# Reading an antibody interface on a DUF951 protein

The surface this antibody covers is formed by two cysteine-bearing, glycine-containing loops and the strands beside them, where charged and hydrophobic side chains mingle. It belongs to a DUF951 domain-containing protein from Bacillota, and the binder is an Fv made of heavy-chain and light-chain variable domains.

Target sequence: MLVRYEVGDIVKMKKSHPCGSDRWEITRTGIDFGLKCIGCGRYVLVPRPKFEKAVKEIVEHKAT

Starting antibody: VH: QVQLVQSGAEVKKPGASVKVSCKASGYTSIYHLMHWVRQAPGQGLEWMGWIAPADGKTNYAQKVQGRVTMTADTSTSTAYMDLRSLRSDDTAVYYCARIANGSFMSVWGQGTTVTVSS VL: DIVMTQTPLSLSVTPGQPASISCKSSQSLLYDDGFNYLYWYLQKPGQPPQLLIYEASNRASGVPDRFSGSGSGTDFTLKISRVEAEDVGIYYCMQNFNELGTFGQGTKVEIK

In silico complex, binder last:
């Protein structure tokens, strides 16, 4: 099944960030993904293939 | 606006336990870490640990490891810090703090004074 | 444990003059993403701490531009270009690099 990522989704990453959190909010999709660490607020921009290798699962789709 | 409101002051004897609560209001998320920091009278800030409310994961400072338990009740947006086997040097103001507006530990509770005396 | 060392521990400043506070960590706070996980806080008398600087050099929302942070790796500096009466309090650096936290000892800033 093709995984669809949307802005506002919360994902769990395979590795924890230095702050201890492994949860990130998707802020941008496309050929690059914008991600904001929920634990410390650090924003990063990563290529889609690198993001897809690093993500463990979507834990929440954007709120309604 | 996120606000953190803590439980009231406590006076305890050595050997007892104390449980401080921290209720979040305004924008809240079960994914936000809650940090606990204490400050003994006239001393600097001492980080104690954090809890991730979504899955109950915790990390504690080595100095309090084994004596502290941090928990969270996601249904009430409330975090708890339980410190056991109290000593006089645990006398301090205890703060909760968490991320707000994308800024790390930018919202702090008002503090809870815990006094440990014979 | 990562040890955070601040100097000086106390600073008396004439109003309108600059101030500089050093923070040194026992190991690098520079992560593989190119960012330093170093934070500066101000605790005004009788208040909880407030965030001034995040990730070594970024001002938190509402923080005046007279505050600036710099440094990388193990050596960090907070500068106040022109100290005002409202800046009195204790300044702390804090690391959040190893899934834990550590504050420096604090630097008391007062107006002379």
């Amino acid at each position: 099944m093709l995984v669809r990522y949307e802005v506002g989704d919360i994902v769990k990453m395979k590795k924890s960030h230095p702050c201890g959190s492994d949860r990130w909010e998707i802020t941008r999709t496309g050929i690059d993904f914008g991600l904001k660490c929920i634990g410390c607020g650090r924003y990063v921009l990563v290529p889609r293939p690198k993001f897809e290798k690093a993500v463990k699962e979507i834990v929440e789709h954007k709120a309604t | 606006q996120v606000q953190l409101v803590q439980s009231g002051a406590e006076v305890k004897k050595p050997g007892a336990s104390v449980k401080v609560s921290c209720k979040a209001s305004g924008y809240t998320s079960i994914y936000h870490l809650m940090h606990w920091v204490r400050q003994a009278p006239g001393q600097g800030l001492e980080w104690m640990g954090w809890i991730a409310p979504a899955d109950g994961k915790t990390n504690y400072a080595q100095k309090v490891q084994g004596r502290v338990t941090m928990t969270a009740d996601t249904s009430t947006s409330t975090a708890y810090m339980d410190l056991r086997s109290l000593r006089s040097d645990d006398t301090a103001v205890y703060y909760c703090a968490r991320i707000a507006n994308g800024s790390f530990m930018s919202v702090w509770g008002q503090g809870t004074t815990v006094t440990v005396s014979s | 444990d990562i040890v955070m060392t601040q100097t000086p521990l106390s600073l008396s400043v004439t109003p309108g003059q600059p101030a500089s506070i050093s923070c040194k960590s026992s190991q690098s706070l520079l992560y593989d993403d190119g960012f330093n996980y170093l934070y500066w806080y101000l605790q005004k008398p009788g208040q909880p701490p407030q965030l001034l600087i995040y990730e070594a050099s970024n001002r938190a929302s509402g923080v005046p531009d007279r505050f600036s942070g710099s440094g990388s790796g193990t050596d960090f500096t907070l500068k106040i270009s022109r100290v005002e009466a409202e800046d009195v309090g204790i300044y702390y650096c804090m690391q959040n690099f190893n899934e834990l936290g550590t504050f420096g000892q604090g630097t008391k800033v007062e107006i002379k």

Every structure and outcome here is a model's prediction, plausible but untested by experiment. Numbering runs sequentially along each chain, without an antibody scheme. Antibody residues are marked heavy-chain or light-chain, and unmarked residues are the target's. Each mutant is built on and compared with the reference, the best design so far, which is initially the starting antibody.

## Mutant 1

Would adopting heavy-chain Y31→F and light-chain E55→K improve our antibody? No, the model predicts a large setback.

In the reference, heavy-chain Y31 in CDR-H1 lies against I10, R23, I38, V59 and E60 and hydrogen-bonds to E60. Light-chain E55 in CDR-L2 forms a salt bridge with R42. The mutant cannot be placed reliably, but phenylalanine lacks the hydroxyl and lysine brings positive charge toward an arginine, so either could be responsible.

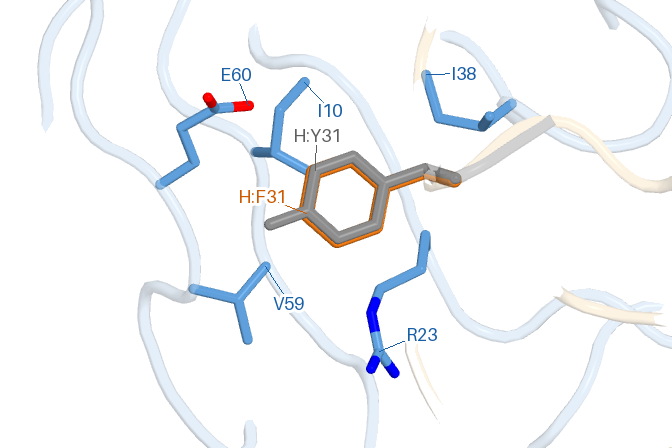
Heavy-chain Y31→F beside I10, R23, I38, V59 and E60, with the old side chain gray, the new one orange and target residues blue. Throughout, dashed lines are the polar contacts of just the one model drawn; only those that persist from model to model count as bonds in the text.

## Mutant 2

Consider heavy-chain K57→Y with light-chain F97→V. Does the pair raise, lower or preserve predicted binding? It lowers it sharply.

Heavy-chain K57 in CDR-H2 hydrogen-bonds to S16, while light-chain F97 in CDR-L3 only grazes P18. No dependable pose emerges for the mutant. A rigid tyrosine may be unable to reproduce the flexible lysine's bond, and valine may support its own loop less well.

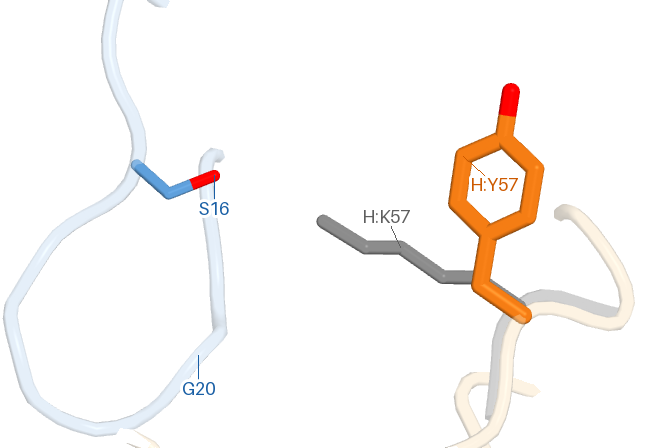
Heavy-chain K57→Y near S16 and G20.

## Mutant 3

Is the effect of light-chain D33→P and F35→E on computed affinity positive, negative or null? Negative.

Both sit in CDR-L1, where light-chain D33 brushes H17 and R42 and light-chain F35 rests against R42. Glutamate near arginine sounds attractive, yet the model finds no convincing arrangement. Proline may distort the loop, or glutamate may be a poor substitute for a nonpolar contact.

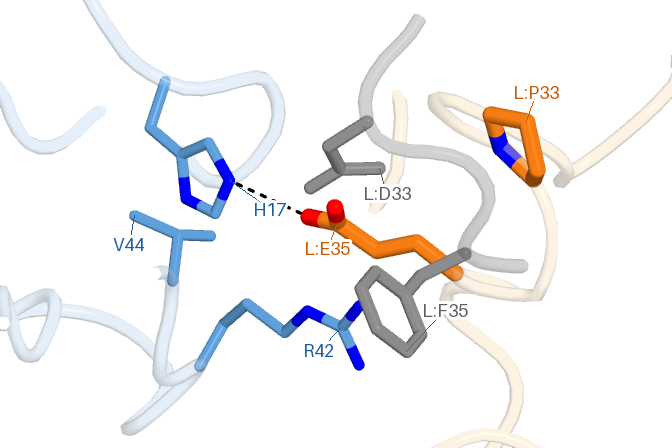
Light-chain F35→E and D33→P with H17, R42 and V44.

## Mutant 4

Would light-chain Y37→D and N96→L make the binder better? Probably not; it looks far worse in the model.

Light-chain Y37 in CDR-L1 both leans on H17 and hydrogen-bonds to it, and light-chain N96 in CDR-L3 meets C19. The new contacts are uncertain. Aspartate is probably too short to do the tyrosine's work, though leucine may share the blame.

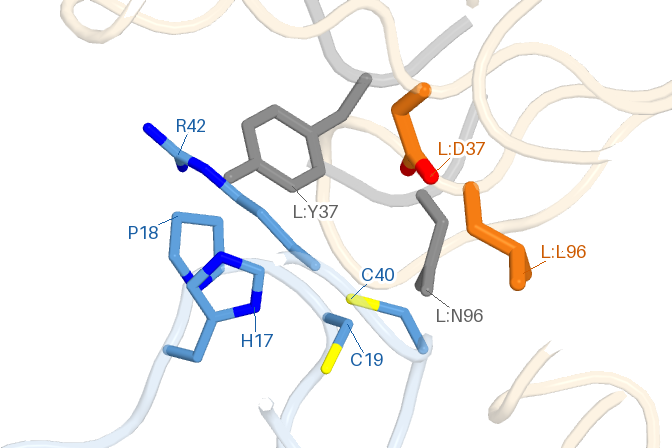
Light-chain Y37→D and N96→L with H17, P18, C19, C40 and R42.

## Mutant 5

Does heavy-chain W50→D, together with light-chain F35→Q and N96→P, damage binding? It does; predicted binding suffers badly.

The original residues touch G20, R42 and C19, respectively, and their replacements yield no trustworthy pose. Glycine leaves its backbone accessible to a broad ring such as heavy-chain W50 in CDR-H2. Losing that cover is one plausible cost, inseparable here from the other mutations.

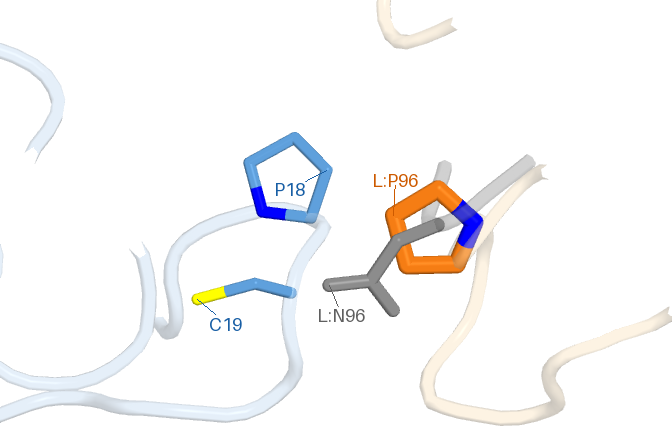
Light-chain N96→P beside P18 and C19.

## Mutant 6

Would swapping the reference for the light-chain F35→D, N96→D mutant be an improvement? No, a major setback is predicted.

Acids replace the side chains that meet R42 and C19, and the binding geometry becomes uncertain. Aspartate is nearly the shape of asparagine, so the cost of burying charge is a reasonable suspect, as is the lost nonpolar contact with R42.

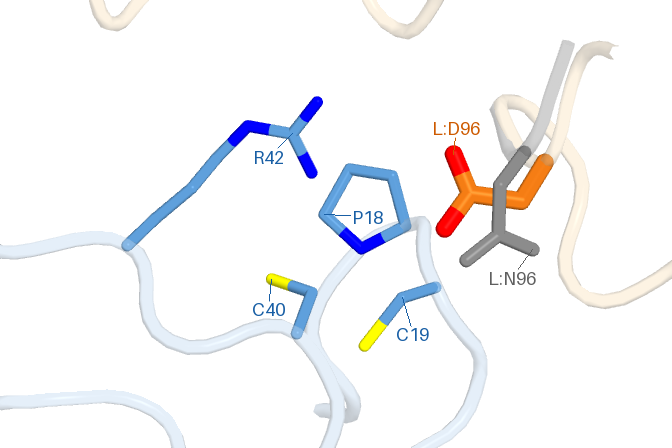
Light-chain N96→D with P18, C19, C40 and R42.

## Mutant 7

Take light-chain D33→Q and F97→L. Do they raise, lower or preserve binding? They lower it greatly in the model.

Light-chain D33 only skims H17 and R42, as light-chain F97 does P18, and the mutant has no reliable placement. Such faint contacts do not explain so large a loss.

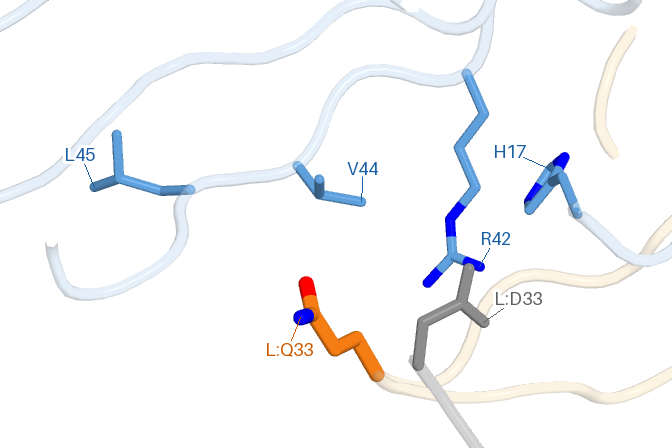
Light-chain D33→Q with H17, R42, V44 and L45.

## Mutant 8

Is the effect of heavy-chain F104→S and light-chain F35→A on predicted affinity positive, negative or null? Positive, and both enter the reference.

In CDR-H3, serine gives up the phenylalanine's contact with C40, and heavy-chain I99 loses its C40 contact too. However, light-chain A35 still touches R42, and the backbone of light-chain D33 gains a hydrogen bond to that arginine. The small alanine may let CDR-L1 settle around R42, although neither mutation is tested alone.

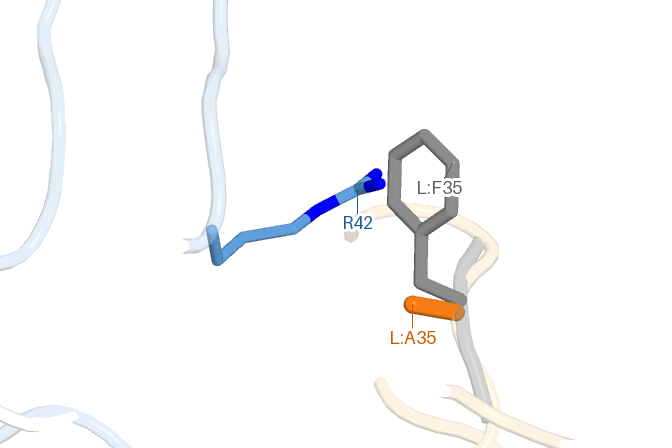
Light-chain F35→A beside R42.

## Mutant 9

Would heavy-chain Y31→W and light-chain D33→I make a better binder? Probably not; the prediction is much worse.

Light-chain D33 now holds R42 through a salt bridge as well as its backbone bond, and isoleucine cannot supply the charge. Tryptophan may also be too bulky for the tyrosine's place among I10, R23, I38, V59 and E60. Without a credible pose, both explanations remain inferences.

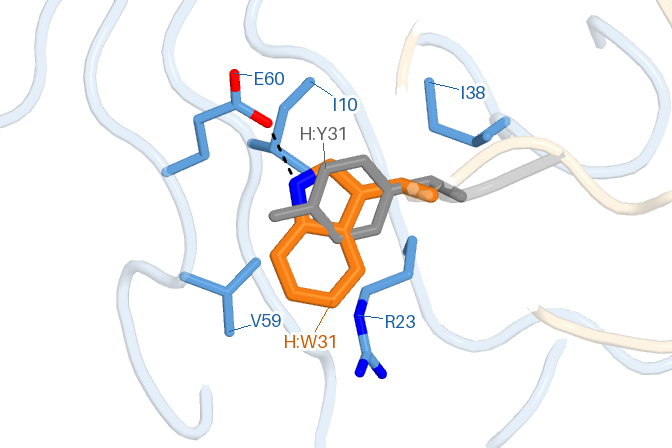
Heavy-chain Y31→W among I10, R23, I38, V59 and E60.

## Mutant 10

Do heavy-chain D55→S and light-chain E55→Y damage binding? They do; modelled binding suffers.

Heavy-chain D55 in CDR-H2 forms a salt bridge with R23, which serine hardly reaches. The light-chain tyrosine lies along R42 and hydrogen-bonds to its backbone, but forfeits the glutamate's salt bridge. Heavy-chain Y31 also loses its packing against E60. The new neutral contacts apparently fail to repay the lost charge pairing.

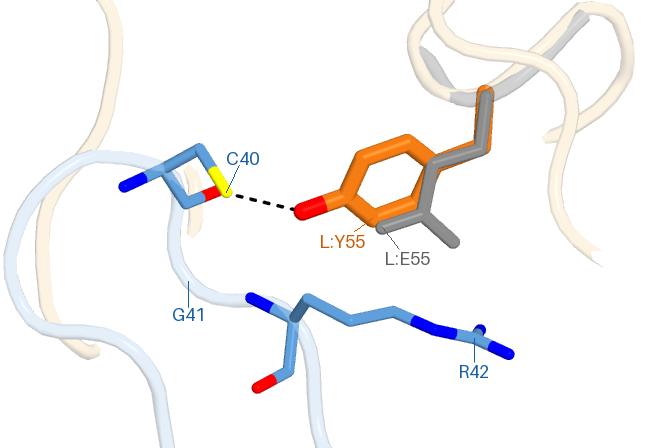
Light-chain E55→Y with C40, G41 and R42.

## Mutant 11

Would moving to heavy-chain N101→G and light-chain Y31→D improve on the reference? No, the computed result is a severe setback.

Heavy-chain N101 in CDR-H3 nestles against C40 with a backbone-to-backbone hydrogen bond; glycine keeps no lasting contact, perhaps because it loosens the loop. In CDR-L1, aspartate still meets P18 but offers the proline no aromatic face. Heavy-chain I99 and S104 pick up C40 contacts, and heavy-chain Y31 shifts its hydrogen bond from E60 to the V59 backbone, without rescuing the mutant.

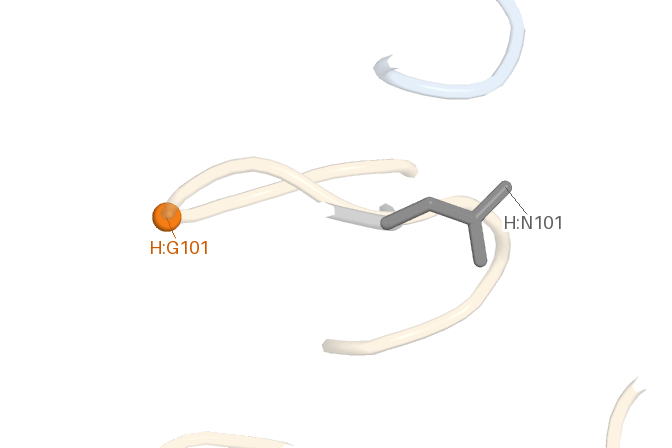
Heavy-chain N101→G, with the old binder laid onto the new pose and no target residue close enough to draw.

## Mutant 12

Consider heavy-chain Y31→H and H32→E. Do they raise, lower or preserve predicted binding? They raise it, and this mutant becomes the reference.

Heavy-chain H31 stays against I10, R23, I38 and V59. It no longer packs against E60, but keeps that hydrogen bond and adds one to R23. Heavy-chain E32 touches I38 as its predecessor does. A compact ring able to both donate and accept hydrogen bonds plausibly suits this mixed patch, though the glutamate may contribute.

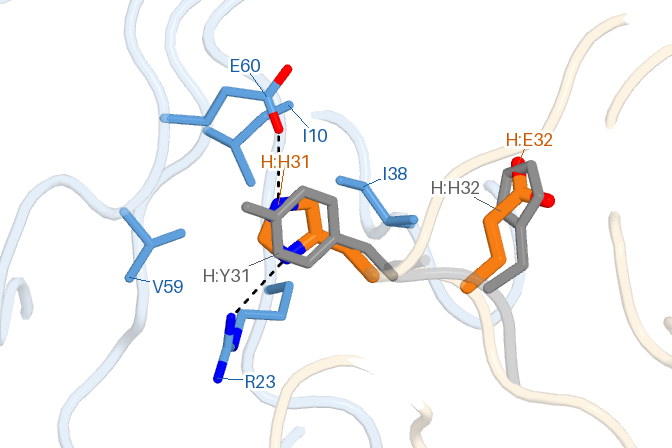
Heavy-chain Y31→H and H32→E with I10, R23, I38, V59 and E60.

## Mutant 13

Would heavy-chain A100→M with light-chain Y31→F and D33→M make the binder better? Probably not; it is modelled as far worse.

Heavy-chain A100 in CDR-H3 scarcely meets G39 and C40, whereas methionine presses against C40 and forms backbone hydrogen bonds with C40 and G41. Light-chain F31 keeps P18 and adds H17. But light-chain M33 abandons the salt bridge and hydrogen bond to R42, and light-chain Y37 loses its R42 contact. Releasing this arginine seems to outweigh the gains.

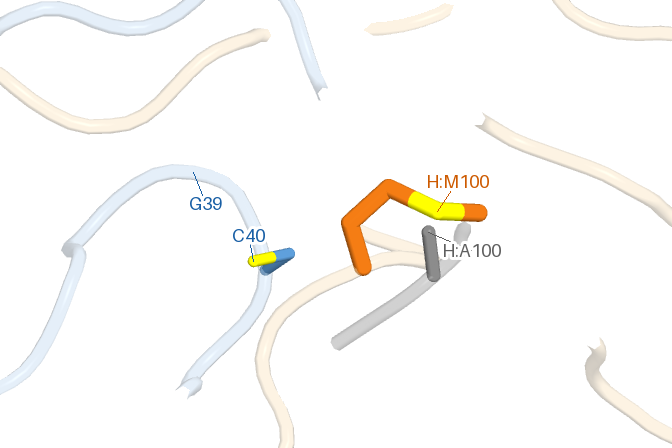
Heavy-chain A100→M beside G39 and C40.

## Mutant 14

Would light-chain N96→P, F97→N and N98→D help the binder? Probably not; predicted binding falls steeply.

In this stretch of CDR-L3, light-chain N96 contacts C19, while light-chain F97 and N98 lightly brush P18. The model cannot settle on a pose for the mutant. Proline restricts the backbone, and rewriting consecutive residues may reshape the loop.

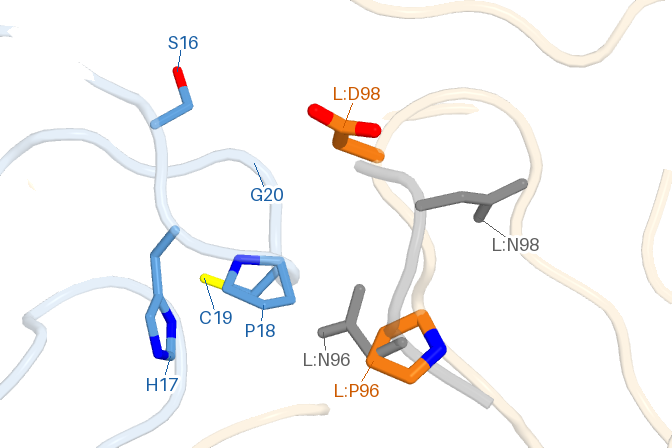
Light-chain N98→D and N96→P, laid onto the earlier design's pose, with S16, H17, P18, C19 and G20.

## Mutant 15

Do heavy-chain E32→H, I99→T and S104→F damage binding? They don't; predicted binding improves, and all three join the reference.

Where heavy-chain I99 only grazes G39, threonine fits against G39 and C40 and hydrogen-bonds to the G39 backbone. Its small, hydroxyl-bearing side chain seems suited to an exposed backbone. The other mutations restore starting residues: heavy-chain F104 regains C40, while heavy-chain H32 touches I38 more faintly than glutamate does. The credit cannot be divided among them.

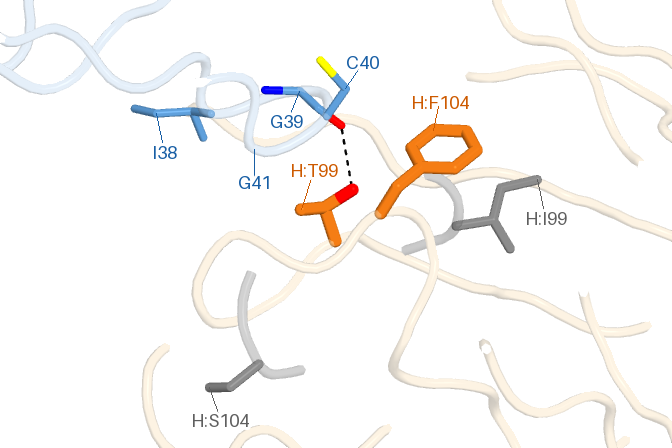
Heavy-chain I99→T and S104→F with I38, G39, C40 and G41, the old binder laid onto the new pose.

## Mutant 16

Would swapping the reference for the heavy-chain L33→Y, light-chain Y39→L mutant improve our antibody? No, a setback is predicted.

Heavy-chain L33 in CDR-H1 touches S21 and G39; tyrosine instead covers G20 and S21 and hydrogen-bonds to the G20 backbone. In CDR-L1, leucine loses the tyrosine's slight contact with C40.

Elsewhere, heavy-chain H32 closes on I38, heavy-chain D55 gains a salt bridge with K12, and light-chain N96 gains a backbone bond with C19. Yet heavy-chain T99 loses C40 and light-chain Y37 loses R42, suggesting that the grip from G39 to R42 matters more than these additions.

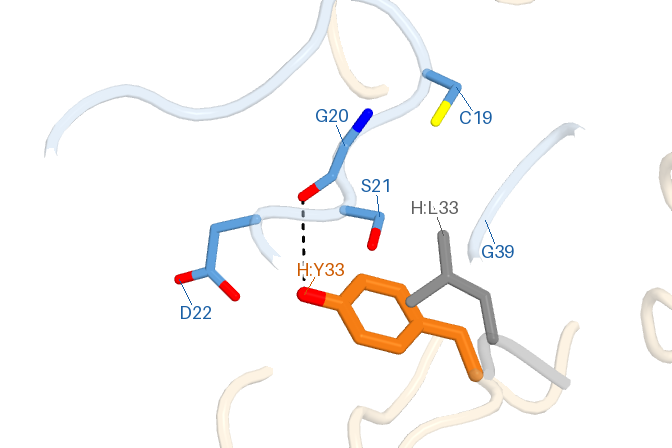
Heavy-chain L33→Y with C19, G20, S21, D22 and G39.

## What this target wants

The best design is mutant 15, predicted to bind far better than the start and modelled with a confident interface. Its net mutations are heavy-chain Y31→H and I99→T and light-chain F35→A.

Final antibody: VH: QVQLVQSGAEVKKPGASVKVSCKASGYTSIHHLMHWVRQAPGQGLEWMGWIAPADGKTNYAQKVQGRVTMTADTSTSTAYMDLRSLRSDDTAVYYCARTANGSFMSVWGQGTTVTVSS VL: DIVMTQTPLSLSVTPGQPASISCKSSQSLLYDDGANYLYWYLQKPGQPPQLLIYEASNRASGVPDRFSGSGSGTDFTLKISRVEAEDVGIYYCMQNFNELGTFGQGTKVEIK

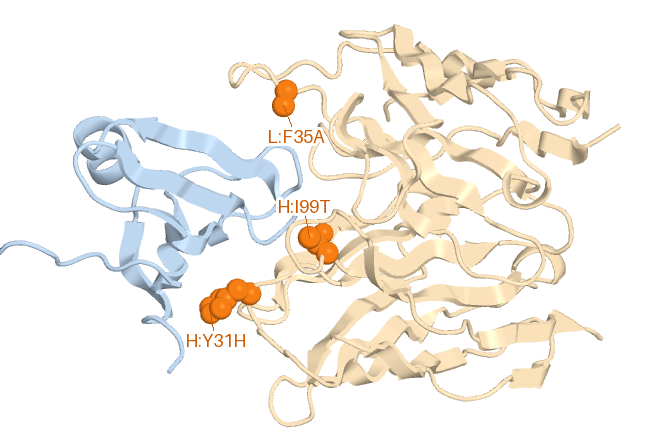
The whole final complex, with the target pale blue, the binder pale orange and side chains that differ from the start as orange spheres.

The predictions favor acids facing the target's arginines: heavy-chain D55 at R23, and light-chain D33 and E55 at R42, with a small nonpolar residue at light-chain position 35. They also favor a compact polar ring at heavy-chain position 31, bonding to R23 and E60 while covering I10, I38 and V59.

Along the target's loops, the preferred design offers G39 a small hydrogen-bonding partner, heavy-chain T99. It sets aromatic rings against G20 (heavy-chain W50), C40 (heavy-chain F104), P18 (light-chain Y31) and H17 (light-chain Y37). Heavy-chain L33 and K57, light-chain N96 and the backbone of light-chain E99 complete the hold.

The predictions argue against removing the arginine-facing acids, replacing contact aromatics with acids, putting proline into the light-chain loops, or gaining contacts at the expense of R42. Because every mutant combines mutations, each single-position preference remains an inference.